# Sequence Changes at a Nanobody Interface with a DUF1971 Domain-Containing Protein

The target was a DUF1971 domain-containing protein from Sphingomonadales; the sequence used may be one domain of it. The binder was a nanobody, a single-domain antibody fragment with three variable loops (CDR1, CDR2 and CDR3) on a conserved framework. Every structure and every binding outcome below was computed from predicted complexes, and nothing was measured.

Target sequence: MSDPAALPASAAPYRKIGPFDATTLPSGLRAEHRLKEDVWGKLELLEGSVDFVWDDGRTANRHRLTTGNIQWVTPTTPHHLEVSAPFRLTIEFWK

Starting design: DVQLQASGGGSVQAGGSLRLSCVASQNISNFYSMGWYRQVPGSQRERVALIFRNRIIYAGSVEGRFTISRDNAKNSIYLQMNNLKPEDSAVYYCRALKNNQYWGQGTQVTVSS

Co-folded model of the target and the binder:
Amino acid sequence: MSDPAALPASAAPYRKIGPFDATTLPSGLRAEHRLKEDVWGKLELLEGSVDFVWDDGRTANRHRLTTGNIQWVTPTTPHHLEVSAPFRLTIEFWK
Amino acid sequence: DVQLQASGGGSVQAGGSLRLSCVASQNISNFYSMGWYRQVPGSQRERVALIFRNRIIYAGSVEGRFTISRDNAKNSIYLQMNNLKPEDSAVYYCRALKNNQYWGQGTQVTVSS
């Protein structure tokens, strides 16, 4: 099940990284990557905008995130970020 | 930050119906998902029904008998429970997923044979 709504009831955050901007964002996040099995991600846009792109072949795979928006990321699902504007974001990992 | 108020639980004979309601303290159109879970003593909370964007997911044991719905204008979701069985007895919890998982206080459903 690759549905972000399927986050287990028992899941809890265990690590937070960032905040990042265009100069500090790890380059691996701008290339296709995926989370480990059993790990969910929570990407929160603090300022500006970024595009979140699913790379698993789904339709409607691009989501523009703006200030205050949150994107949940399912385990093992390929994705990447595209940057075209200033931003600040954080990433939190849940298991 | 997000408060959820669940209601509509009660006692009913097998075969009966109940309708649960859950009102959120903020605009539910901004939530990633909302839904209903249930728990019997000694077990983990189990998913019953979820709304995620335009998708609805039911647990197999309730499919065809339960209907989840959403009213954005009232910041509410509902669970219509028909043809209730004793095994449906549990505390039912409303859950919202946004920046965290938020839970209502639960409402008891008791189905007697």
């Amino acid at each position: 099940m690759s549905d972000p709504a399927a986050l287990p009831a028992s899941a809890a955050p265990y690590r937070k990284i960032g905040p990042f901007d265009a100069t500090t964002l790890p380059s691996g996040l701008r290339a296709e990557h995926r989370l480990k099995e059993d790990v969910w991600g929570k990407l929160e846009l603090l300022e500006g905008s970024v595009d979140f792109v699913w790379d698993d072949g789904r339709t409607a795979n691009r989501h523009r995130l703006t200030t205050g928006n949150i994107q949940w990321v399912t385990p093992t699902t390929p994705h990447h970020l595209e940057v075209s504007a200033p931003f600040r974001l954080t990433i939190e990992f849940w298991k | 930050d997000v408060q959820l108020q669940a209601s509509g639980g009660g006692s009913v004979q097998a075969g009966g119906s109940l309708r649960l309601s859950c009102v959120a303290s903020q605009n539910i159109s901004n939530f990633y998902s909302m839904g209903w879970y249930r728990q019997v003593p000694g077990s983990q909370r189990e998913r019953v029904a979820l709304i995620f964007r335009n998708r609805i997911i039911y647990a197999g044991s309730v499919e065809g008998r339960f209907t989840i719905s959403r009213d954005n204008a009232k910041n509410s979701i509902y669970l219509q429970m028909n043809n209730l069985k004793p095994e449906d007895s549990a505390v039912y919890y409303c859950r919202a997923l946004k920046n965290n998982q938020y839970w209502g206080q639960g409402t008891q459903v008791t189905v007697s044979s």

Residues are numbered sequentially along each chain, so binder numbers do not follow an antibody scheme. In the starting model, the nanobody sat on the target's N-terminal segment and on nearby strand residues. In CDR1, Y32 lay against the target's P4 and W72 and hydrogen-bonded to Q71. In CDR2, L50 covered A5, and F52 covered D3, P4 and A5. In CDR3, L97 rested on W72 and N100 on W94, while the backbones of K98 and N99 hydrogen-bonded to W72 and K42. The side chain of Q101 lay on L7 and hydrogen-bonded to the backbones of P8 and A9. Framework residue W103 touched A9.

Each variant was built on the running best, the strongest predicted design up to that point.

## 1. L97P/N99L

L97P/N99L changed two CDR3 residues. The binder bearing both mutations was predicted to engage the target far less tightly than the running best did, so the starting design was kept. L97 had rested on the target's W72, and the backbone of N99 had hydrogen-bonded to K42. The model gave no reliable placement for the variant, so the new contacts are unknown. Proline's rigid ring may have disturbed the loop.

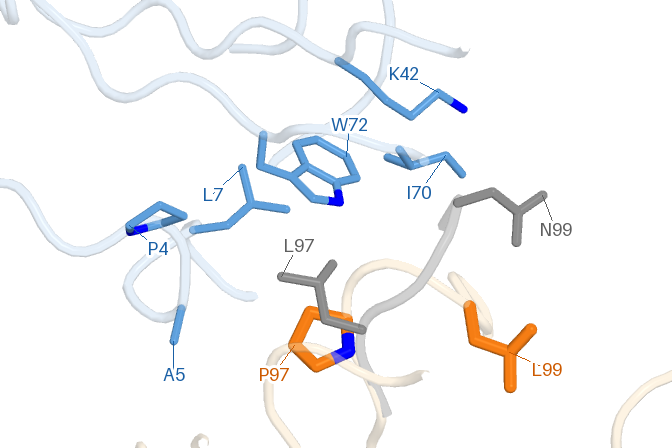
L97P and N99L, with the old side chains in gray, the new ones in orange and target residues including K42 and W72 in blue, the variant laid onto the earlier pose. Each close-up shows one of several predicted models, with close polar atoms joined by dashes; the text follows the consensus of the predictions, so the two can differ.

## 2. I57V/R95S

I57V trimmed a CDR2 side chain, and R95S replaced a charged CDR3 residue with a small polar one. In silico, the pair should lower affinity for the target by a large margin, and the running best stayed as it was. Both original residues made only light contact, I57 with the target's D3 and R95 with A5 and L7. The variant's pose was unresolved, and such modest contacts do not explain so large a drop.

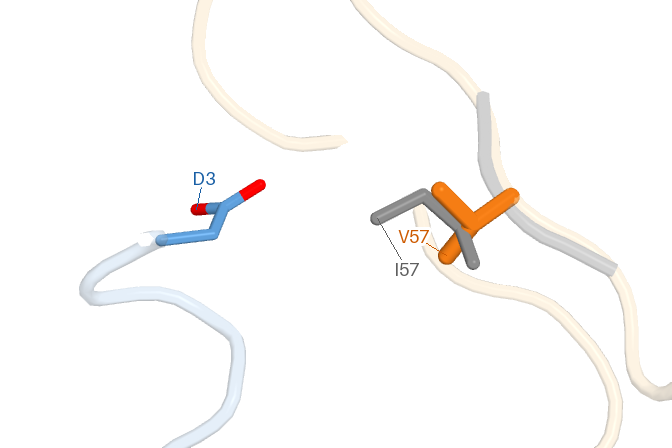
I57V near the target's D3, the variant laid onto the earlier pose.

## 3. Y32H/N100H

Y32H and N100H placed histidines in CDR1 and CDR3. The variant's predicted binding fell far below that of the running best, which was retained. Y32 had combined contact with the target's P4 and W72 with a hydrogen bond to Q71, while N100 had lain on W94. No trustworthy pose emerged to show what the histidines did. At position 32, a smaller, more polar ring was probably a poorer cover for P4 and W72.

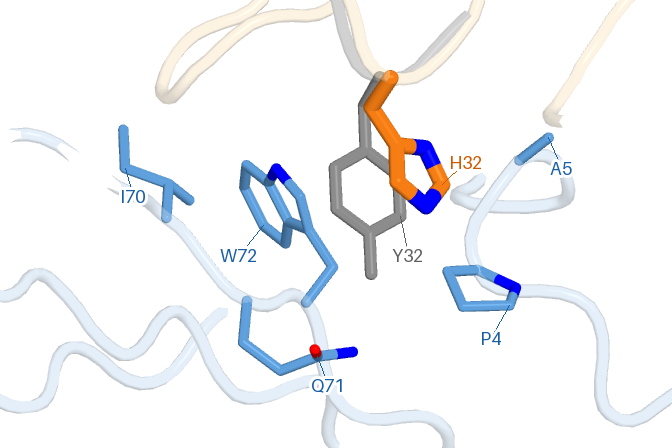
Y32H near the target's P4, Q71 and W72, the variant laid onto the earlier pose.

## 4. S33I/F52R/R95K/N100F

This variant combined S33I in CDR1, F52R in CDR2, and R95K and N100F in CDR3. It was predicted to be a far weaker binder than the running best, which did not change. F52 had covered the target's D3, P4 and A5, and N100 had touched W94; S33 and R95 had made only slight contact. The new interface could not be read with confidence. Exchanging an aromatic ring for a charged chain over P4 and A5 may have hurt, but four simultaneous mutations leave the cause open.

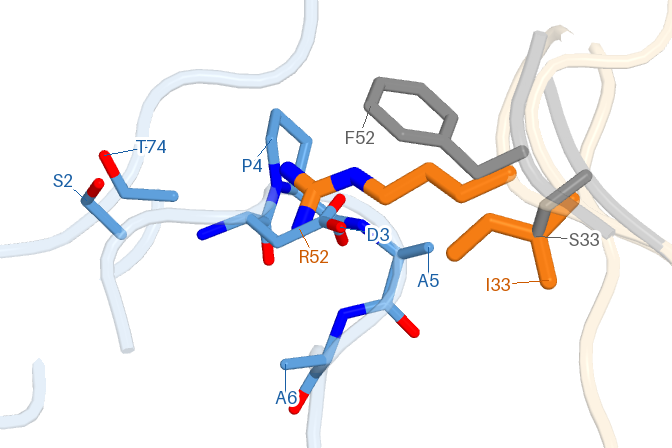
S33I and F52R near target residues including D3, P4 and A5, the variant laid onto the earlier pose.

## 5. N99Y/N100M

N99Y and N100M enlarged two adjacent CDR3 side chains. Predicted binding after the change was far weaker, and the starting design remained the running best. N99 had reached the target's K42 through its backbone, and N100 had rested on W94. The model did not settle on a dependable arrangement for the variant. Two bulkier side chains may have crowded the loop.

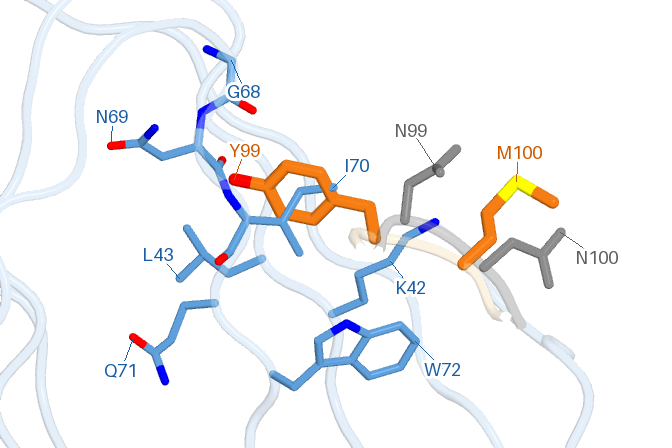
N99Y and N100M near target residues including K42 and W72, the variant laid onto the earlier pose.

## 6. F52Y/R53K/I57T/N100G

Three mutations fell in CDR2 (F52Y, R53K and I57T) and one in CDR3 (N100G). Together they left the binder a far stronger one by prediction, and all four were carried forward. Y52 kept its contact with the target's P4 and A5 but not D3. K53 gained a hydrogen bond to H63, T57 still only grazed D3, and G100 retained slight contact with W72 and W94. Elsewhere, framework residue Y37 hydrogen-bonded to the backbone of L7 and lay on A9, and L50 extended to A6. Tyrosine probably suited position 52 because it kept an aromatic ring there, though no single mutation can be credited.

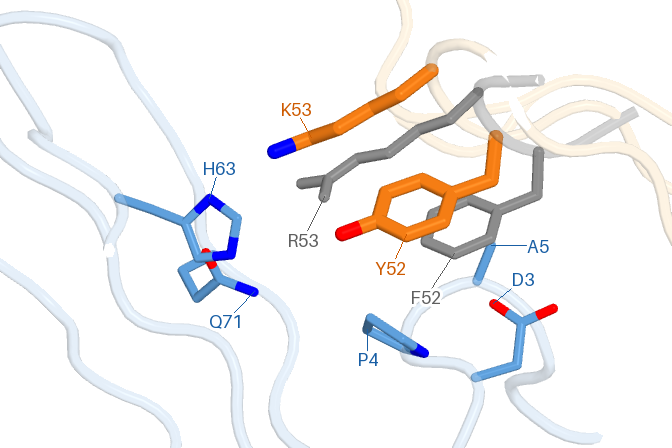
F52Y and R53K near the target's P4, A5 and H63.

## 7. Y32E/Y52L/K98G/G100L

Y32E in CDR1, Y52L in CDR2, and K98G and G100L in CDR3 were introduced together. The resulting binder was predicted to engage the target far less tightly than the running best, and none of the four was kept. Y32 had by then reached the target's P4, A5, I70 and W72, with hydrogen bonds to Q71 and the backbone of W72. Y52 lay on P4 and A5, and the backbone of K98 bonded to W72. What replaced these contacts could not be determined. The loss of two aromatic rings is a plausible contributor.

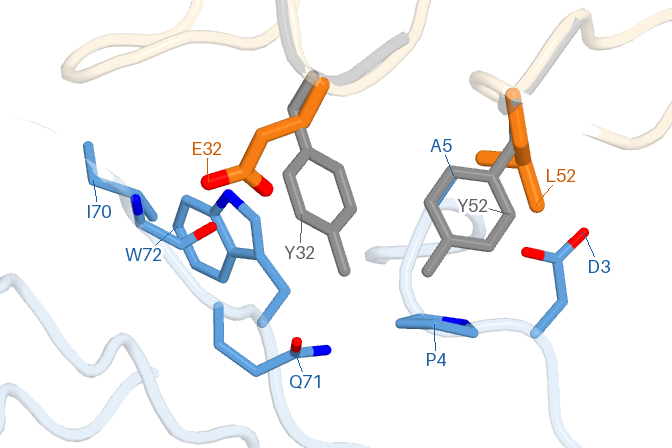
Y32E and Y52L near target residues including P4, A5 and W72, the variant laid onto the earlier pose.

## 8. Y32F/R95Y/K98H/N99G

Y32F removed a hydroxyl from CDR1, while R95Y, K98H and N99G altered CDR3. In silico, this combination should lower affinity sharply, and the running best was unchanged. The side chain of R95 had hydrogen-bonded to the backbone of the target's A5, and the backbones of K98 and N99 had bonded to W72 and K42. The variant's own contacts stayed uncertain. Replacing the charged arginine may have cost the link to A5, but the mutations were not separated.

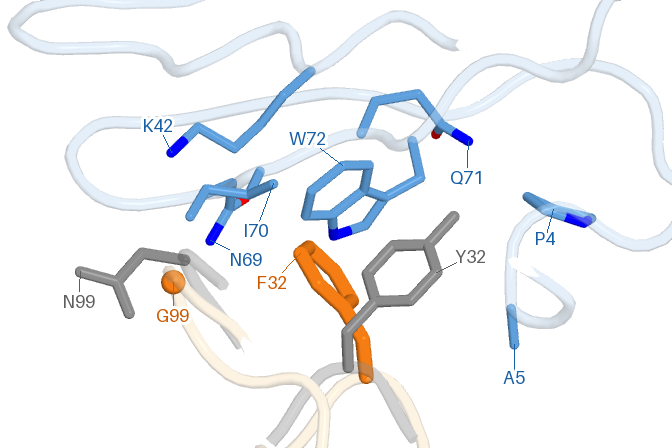
Y32F and N99G near target residues including K42, Q71 and W72, the variant laid onto the earlier pose.

## 9. Y32F/S33T/Y52P/R55K

Y32F and S33T altered CDR1, and Y52P and R55K altered CDR2. The variant's predicted binding to the target was far below that of the running best, so all four were dropped. Y52 had covered the target's P4 and A5, whereas S33 and R55 had made only minor contacts, S33 with A5 and R55 with M1 and D3. No clear pose was available for comparison. Proline offers no aromatic ring at position 52, which may have reduced cover over P4 and A5.

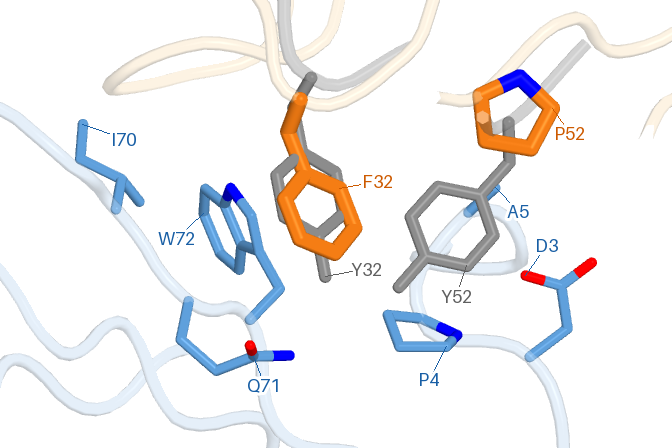
Y32F and Y52P near target residues including P4, A5 and W72.

## 10. Y32N/N99D

Y32N substituted a small polar residue in CDR1, and N99D introduced an acid in CDR3. The variant was predicted to be a far weaker binder than the running best, which was kept. The binder moved to a different pose: N32 now lay on the target's Y14 and hydrogen-bonded to its backbone, and the backbone of D99 bonded to the target's K95 instead of K42. Without its aromatic ring, position 32 probably held the original site less well.

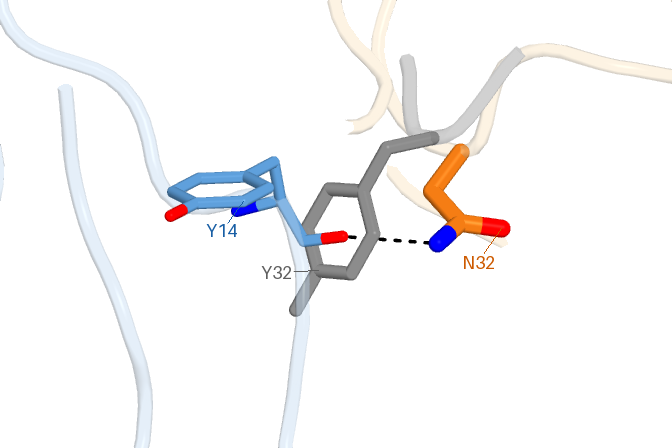
Y32N near the target's Y14, with the old binder laid onto the new pose.

## 11. L50F/N99Y

L50F enlarged a CDR2 side chain, and N99Y did the same in CDR3. Predicted binding was far weaker afterwards, and neither mutation was kept. L50 had covered the target's A5 and A6, while the backbone of N99 had bonded to K42. The model left the variant's interface unsettled. Phenylalanine may have been too large for the space beside the two alanines.

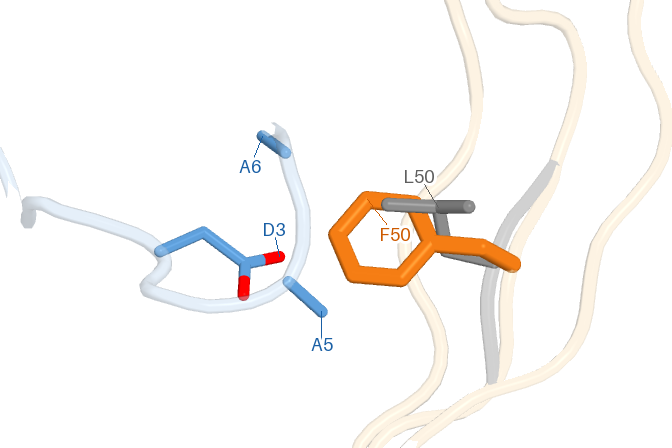
L50F near the target's D3, A5 and A6, the variant laid onto the earlier pose.

## 12. Y32F/N99D

Y32F removed the CDR1 hydroxyl, and N99D placed an acid in CDR3. The pair left the binder a stronger one by prediction, a plain improvement, and both mutations were carried forward. F32 gave up the hydrogen bonds to the target's Q71 and W72 but still covered P4, A5, Q71 and W72. The backbone of D99 kept its bond to K42. R55 now sat near the like-charged R58, and both K53's hydrogen bond to H63 and R45's contact with A9 disappeared. The contact changes alone do not account for the gain; a negative charge near the lysine K42 may have helped.

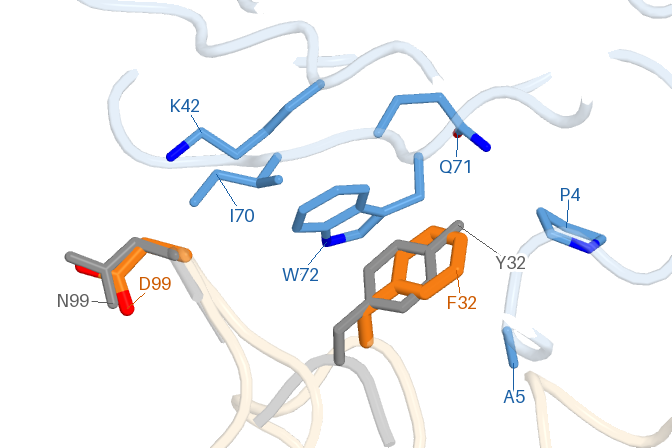
Y32F and N99D near target residues including P4, K42, Q71 and W72.

## 13. T57I/K98T/D99N/Q101P

T57I altered CDR2, while K98T, D99N and Q101P altered CDR3. The binder bearing all four was predicted to engage the target far less tightly than the running best, which stayed in place. T57 had hydrogen-bonded to the target's D3, and the side chain of Q101 had lain on L7 and bonded to the backbone of P8. The replacement contacts could not be established. Isoleucine and proline have no side-chain group able to restore those two hydrogen bonds, a likely part of the loss.

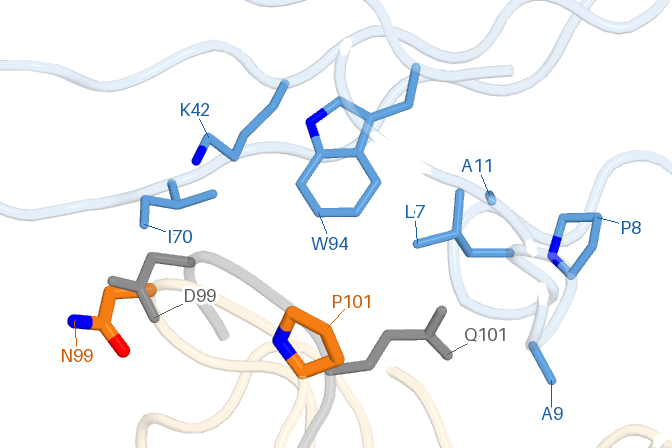
D99N and Q101P near target residues including L7, P8 and K42, the variant laid onto the earlier pose.

## 14. L50I/R55T

L50I and R55T both fell in CDR2. In silico, they should lower affinity for the target by a wide margin, and the running best was retained. I50 made only light contact with the target's D3 and A5, losing A6, and T55 had no lasting contact where R55 had hydrogen-bonded to the backbone of T59. Y52 also lost A5, although Q101 gained a hydrogen bond to the backbone of A9. Threonine was probably too short to replace arginine's reach, even though R55 sat near the like-charged R58.

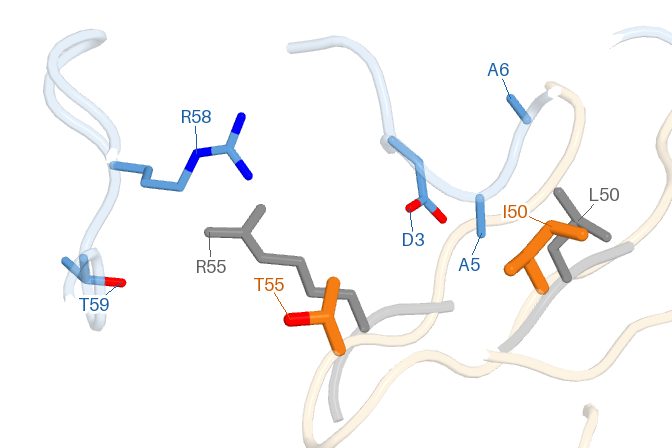
L50I and R55T near target residues including A5, A6, R58 and T59.

## 15. F32W/R55T

F32W enlarged the CDR1 aromatic residue, and R55T shortened the CDR2 arginine. The variant's predicted binding fell well short of the running best, by a large margin, and neither mutation was adopted. W32 still covered the target's P4, Q71 and W72 and gained I70, but lost A5. T55 lost the bond to T59, L50 lost A6 and L97 lost A5, while R45 regained A9. The larger tryptophan may have pushed neighbouring residues away from the alanines, though R55T could also have contributed.

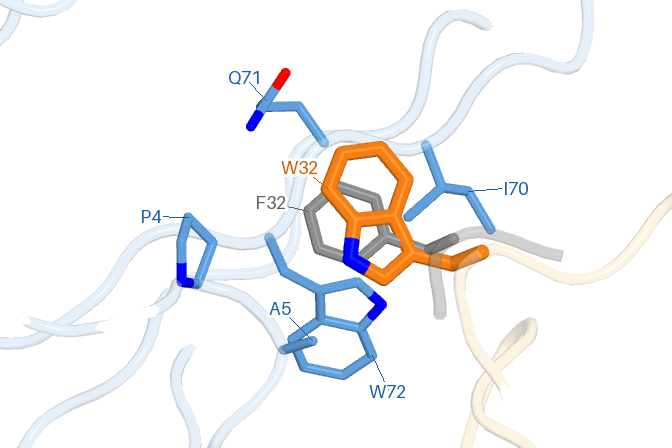
F32W near the target's P4, A5, I70, Q71 and W72.

## 16. Y52L/T57K/R95A/Q101R

Y52L and T57K altered CDR2, and R95A and Q101R altered CDR3. The variant was predicted to be a much weaker binder than the running best, which remained unchanged. Y52 had covered the target's P4 and A5, T57 had bonded to D3, R95 to the backbone of A5, and Q101 to the backbone of P8. The variant's contacts were not resolved. Alanine cannot supply the side-chain hydrogen bond that R95 made, but the damage cannot be assigned to one position.

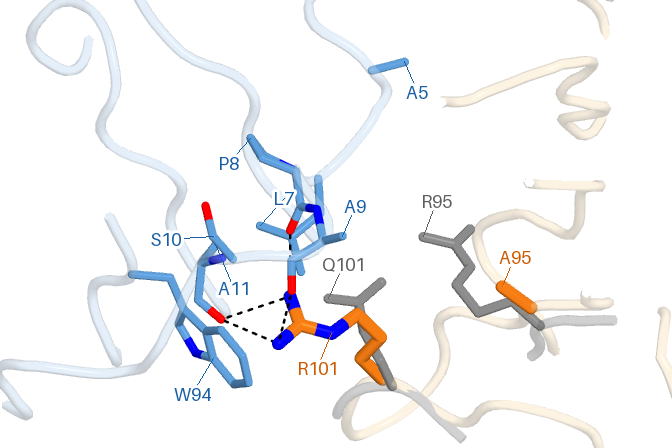
R95A and Q101R near target residues including A5, L7 and P8.

## 17. K98V/Q101L

K98V and Q101L put two hydrophobic side chains into CDR3. Predicted binding after this change was far weaker, and the running best held. The binder adopted another pose, in which V98 had no lasting contact and L101 only brushed the target's Y14. The backbone bond from position 98 to W72 and the side-chain bond from Q101 to P8 were both gone. Leucine cannot make the hydrogen bond that glutamine made, which may have helped to loosen the original pose.

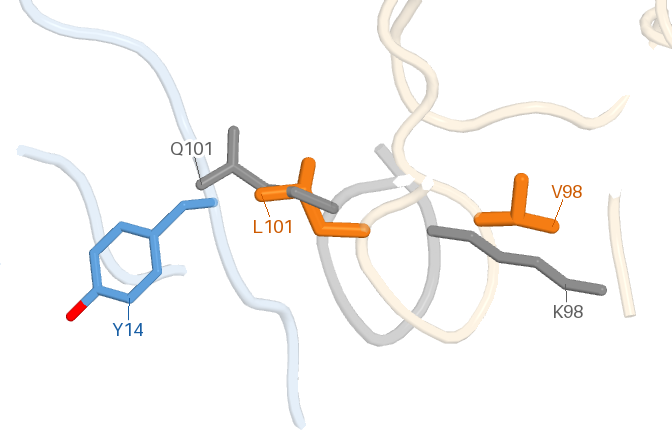
K98V and Q101L near the target's Y14, with the old binder laid onto the new pose.

## 18. S29F/F32Y/D99N/Q101I

S29F and F32Y altered CDR1, and D99N and Q101I altered CDR3; F32Y and D99N restored earlier residues. Together the four left the binder a far weaker one by prediction, and none was kept. S29 had made no lasting contact, while F32 had covered the target's P4, A5, Q71 and W72, and Q101 had bonded to the backbone of P8. The new arrangement was too uncertain to interpret. Isoleucine's inability to hydrogen-bond through its side chain is one likely cost.

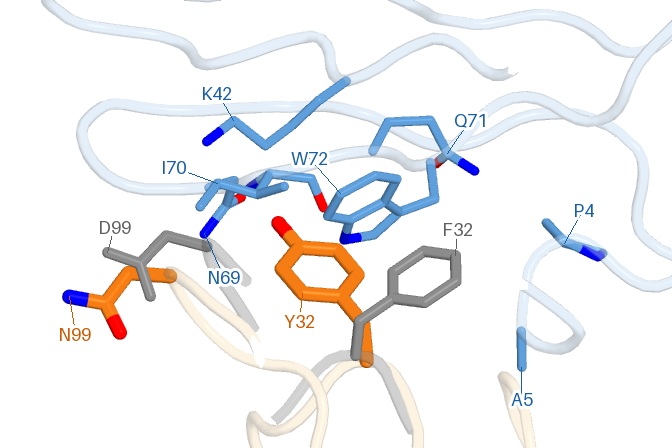
F32Y and D99N near target residues including P4, K42, Q71 and W72, the variant laid onto the earlier pose.

## 19. L50F/K53H

L50F and K53H both altered CDR2. The binder bearing them was predicted to engage the target far less tightly than the running best, so neither was carried forward. L50 had covered the target's A5 and A6, whereas K53 had only light contact with H63. No reliable view of the new contacts was obtained. The extra bulk of phenylalanine beside the alanines may again have been unfavourable.

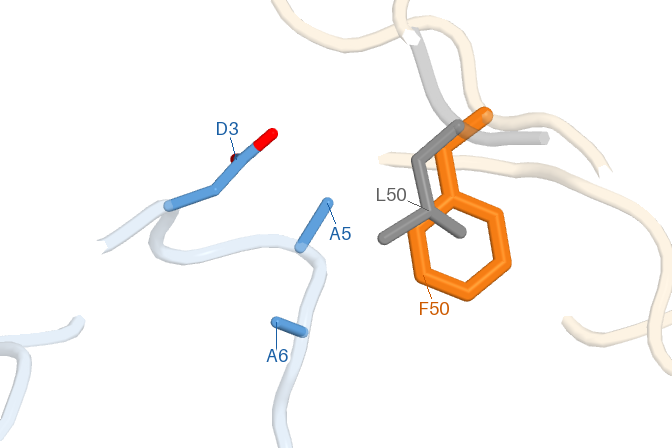
L50F near the target's D3, A5 and A6.

## Final design and what the target favors

The best design overall was the one carrying F52Y/R53K/I57T/N100G and Y32F/N99D, predicted to bind far more strongly than the starting design.

Final design: DVQLQASGGGSVQAGGSLRLSCVASQNISNFFSMGWYRQVPGSQRERVALIYKNRITYAGSVEGRFTISRDNAKNSIYLQMNNLKPEDSAVYYCRALKDGQYWGQGTQVTVSS

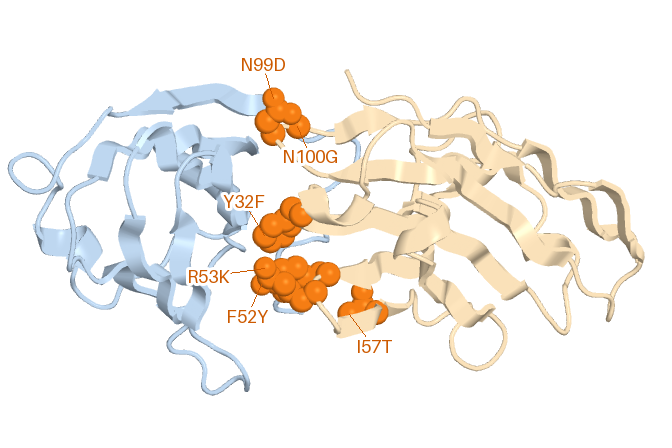
The whole final complex, with the target in pale blue, the binder in pale orange and the side chains that differ from the start as orange spheres.

The predictions favor a binder that covers the target's N-terminal segment, from D3 to A9, while holding the strand residues K42 and W72. Position 32 should carry an aromatic ring of moderate size: phenylalanine and tyrosine both appeared in strong designs, while histidine, glutamate, asparagine and tryptophan appeared only in weaker variants. Position 52 also favors an aromatic side chain, preferably tyrosine, over P4 and A5. Leucine suits position 50 beside A5 and A6, where neither phenylalanine nor isoleucine was a good substitute.

Polar side chains matter around this core. Glutamine at 101 should be kept for L7 and the backbone of P8, arginine at 95 for the backbone of A5, and arginine at 55 for the backbone of T59. Threonine at 57 can reach D3. In CDR3, the backbones of residues 98 and 99 hold W72 and K42, so changes there risk disturbing the loop even when the side chain is not the contact. Aspartate at 99 was favored alongside phenylalanine at 32, but not alongside asparagine. Glycine at 100 belonged to the stronger designs, and larger residues there fared poorly.

What to avoid is bulk beside the alanines, loss of the aromatic rings at 32 and 52, and proline or purely hydrophobic side chains at 101. These lessons remain provisional, because every variant combined at least two mutations and many weak ones had no readable pose.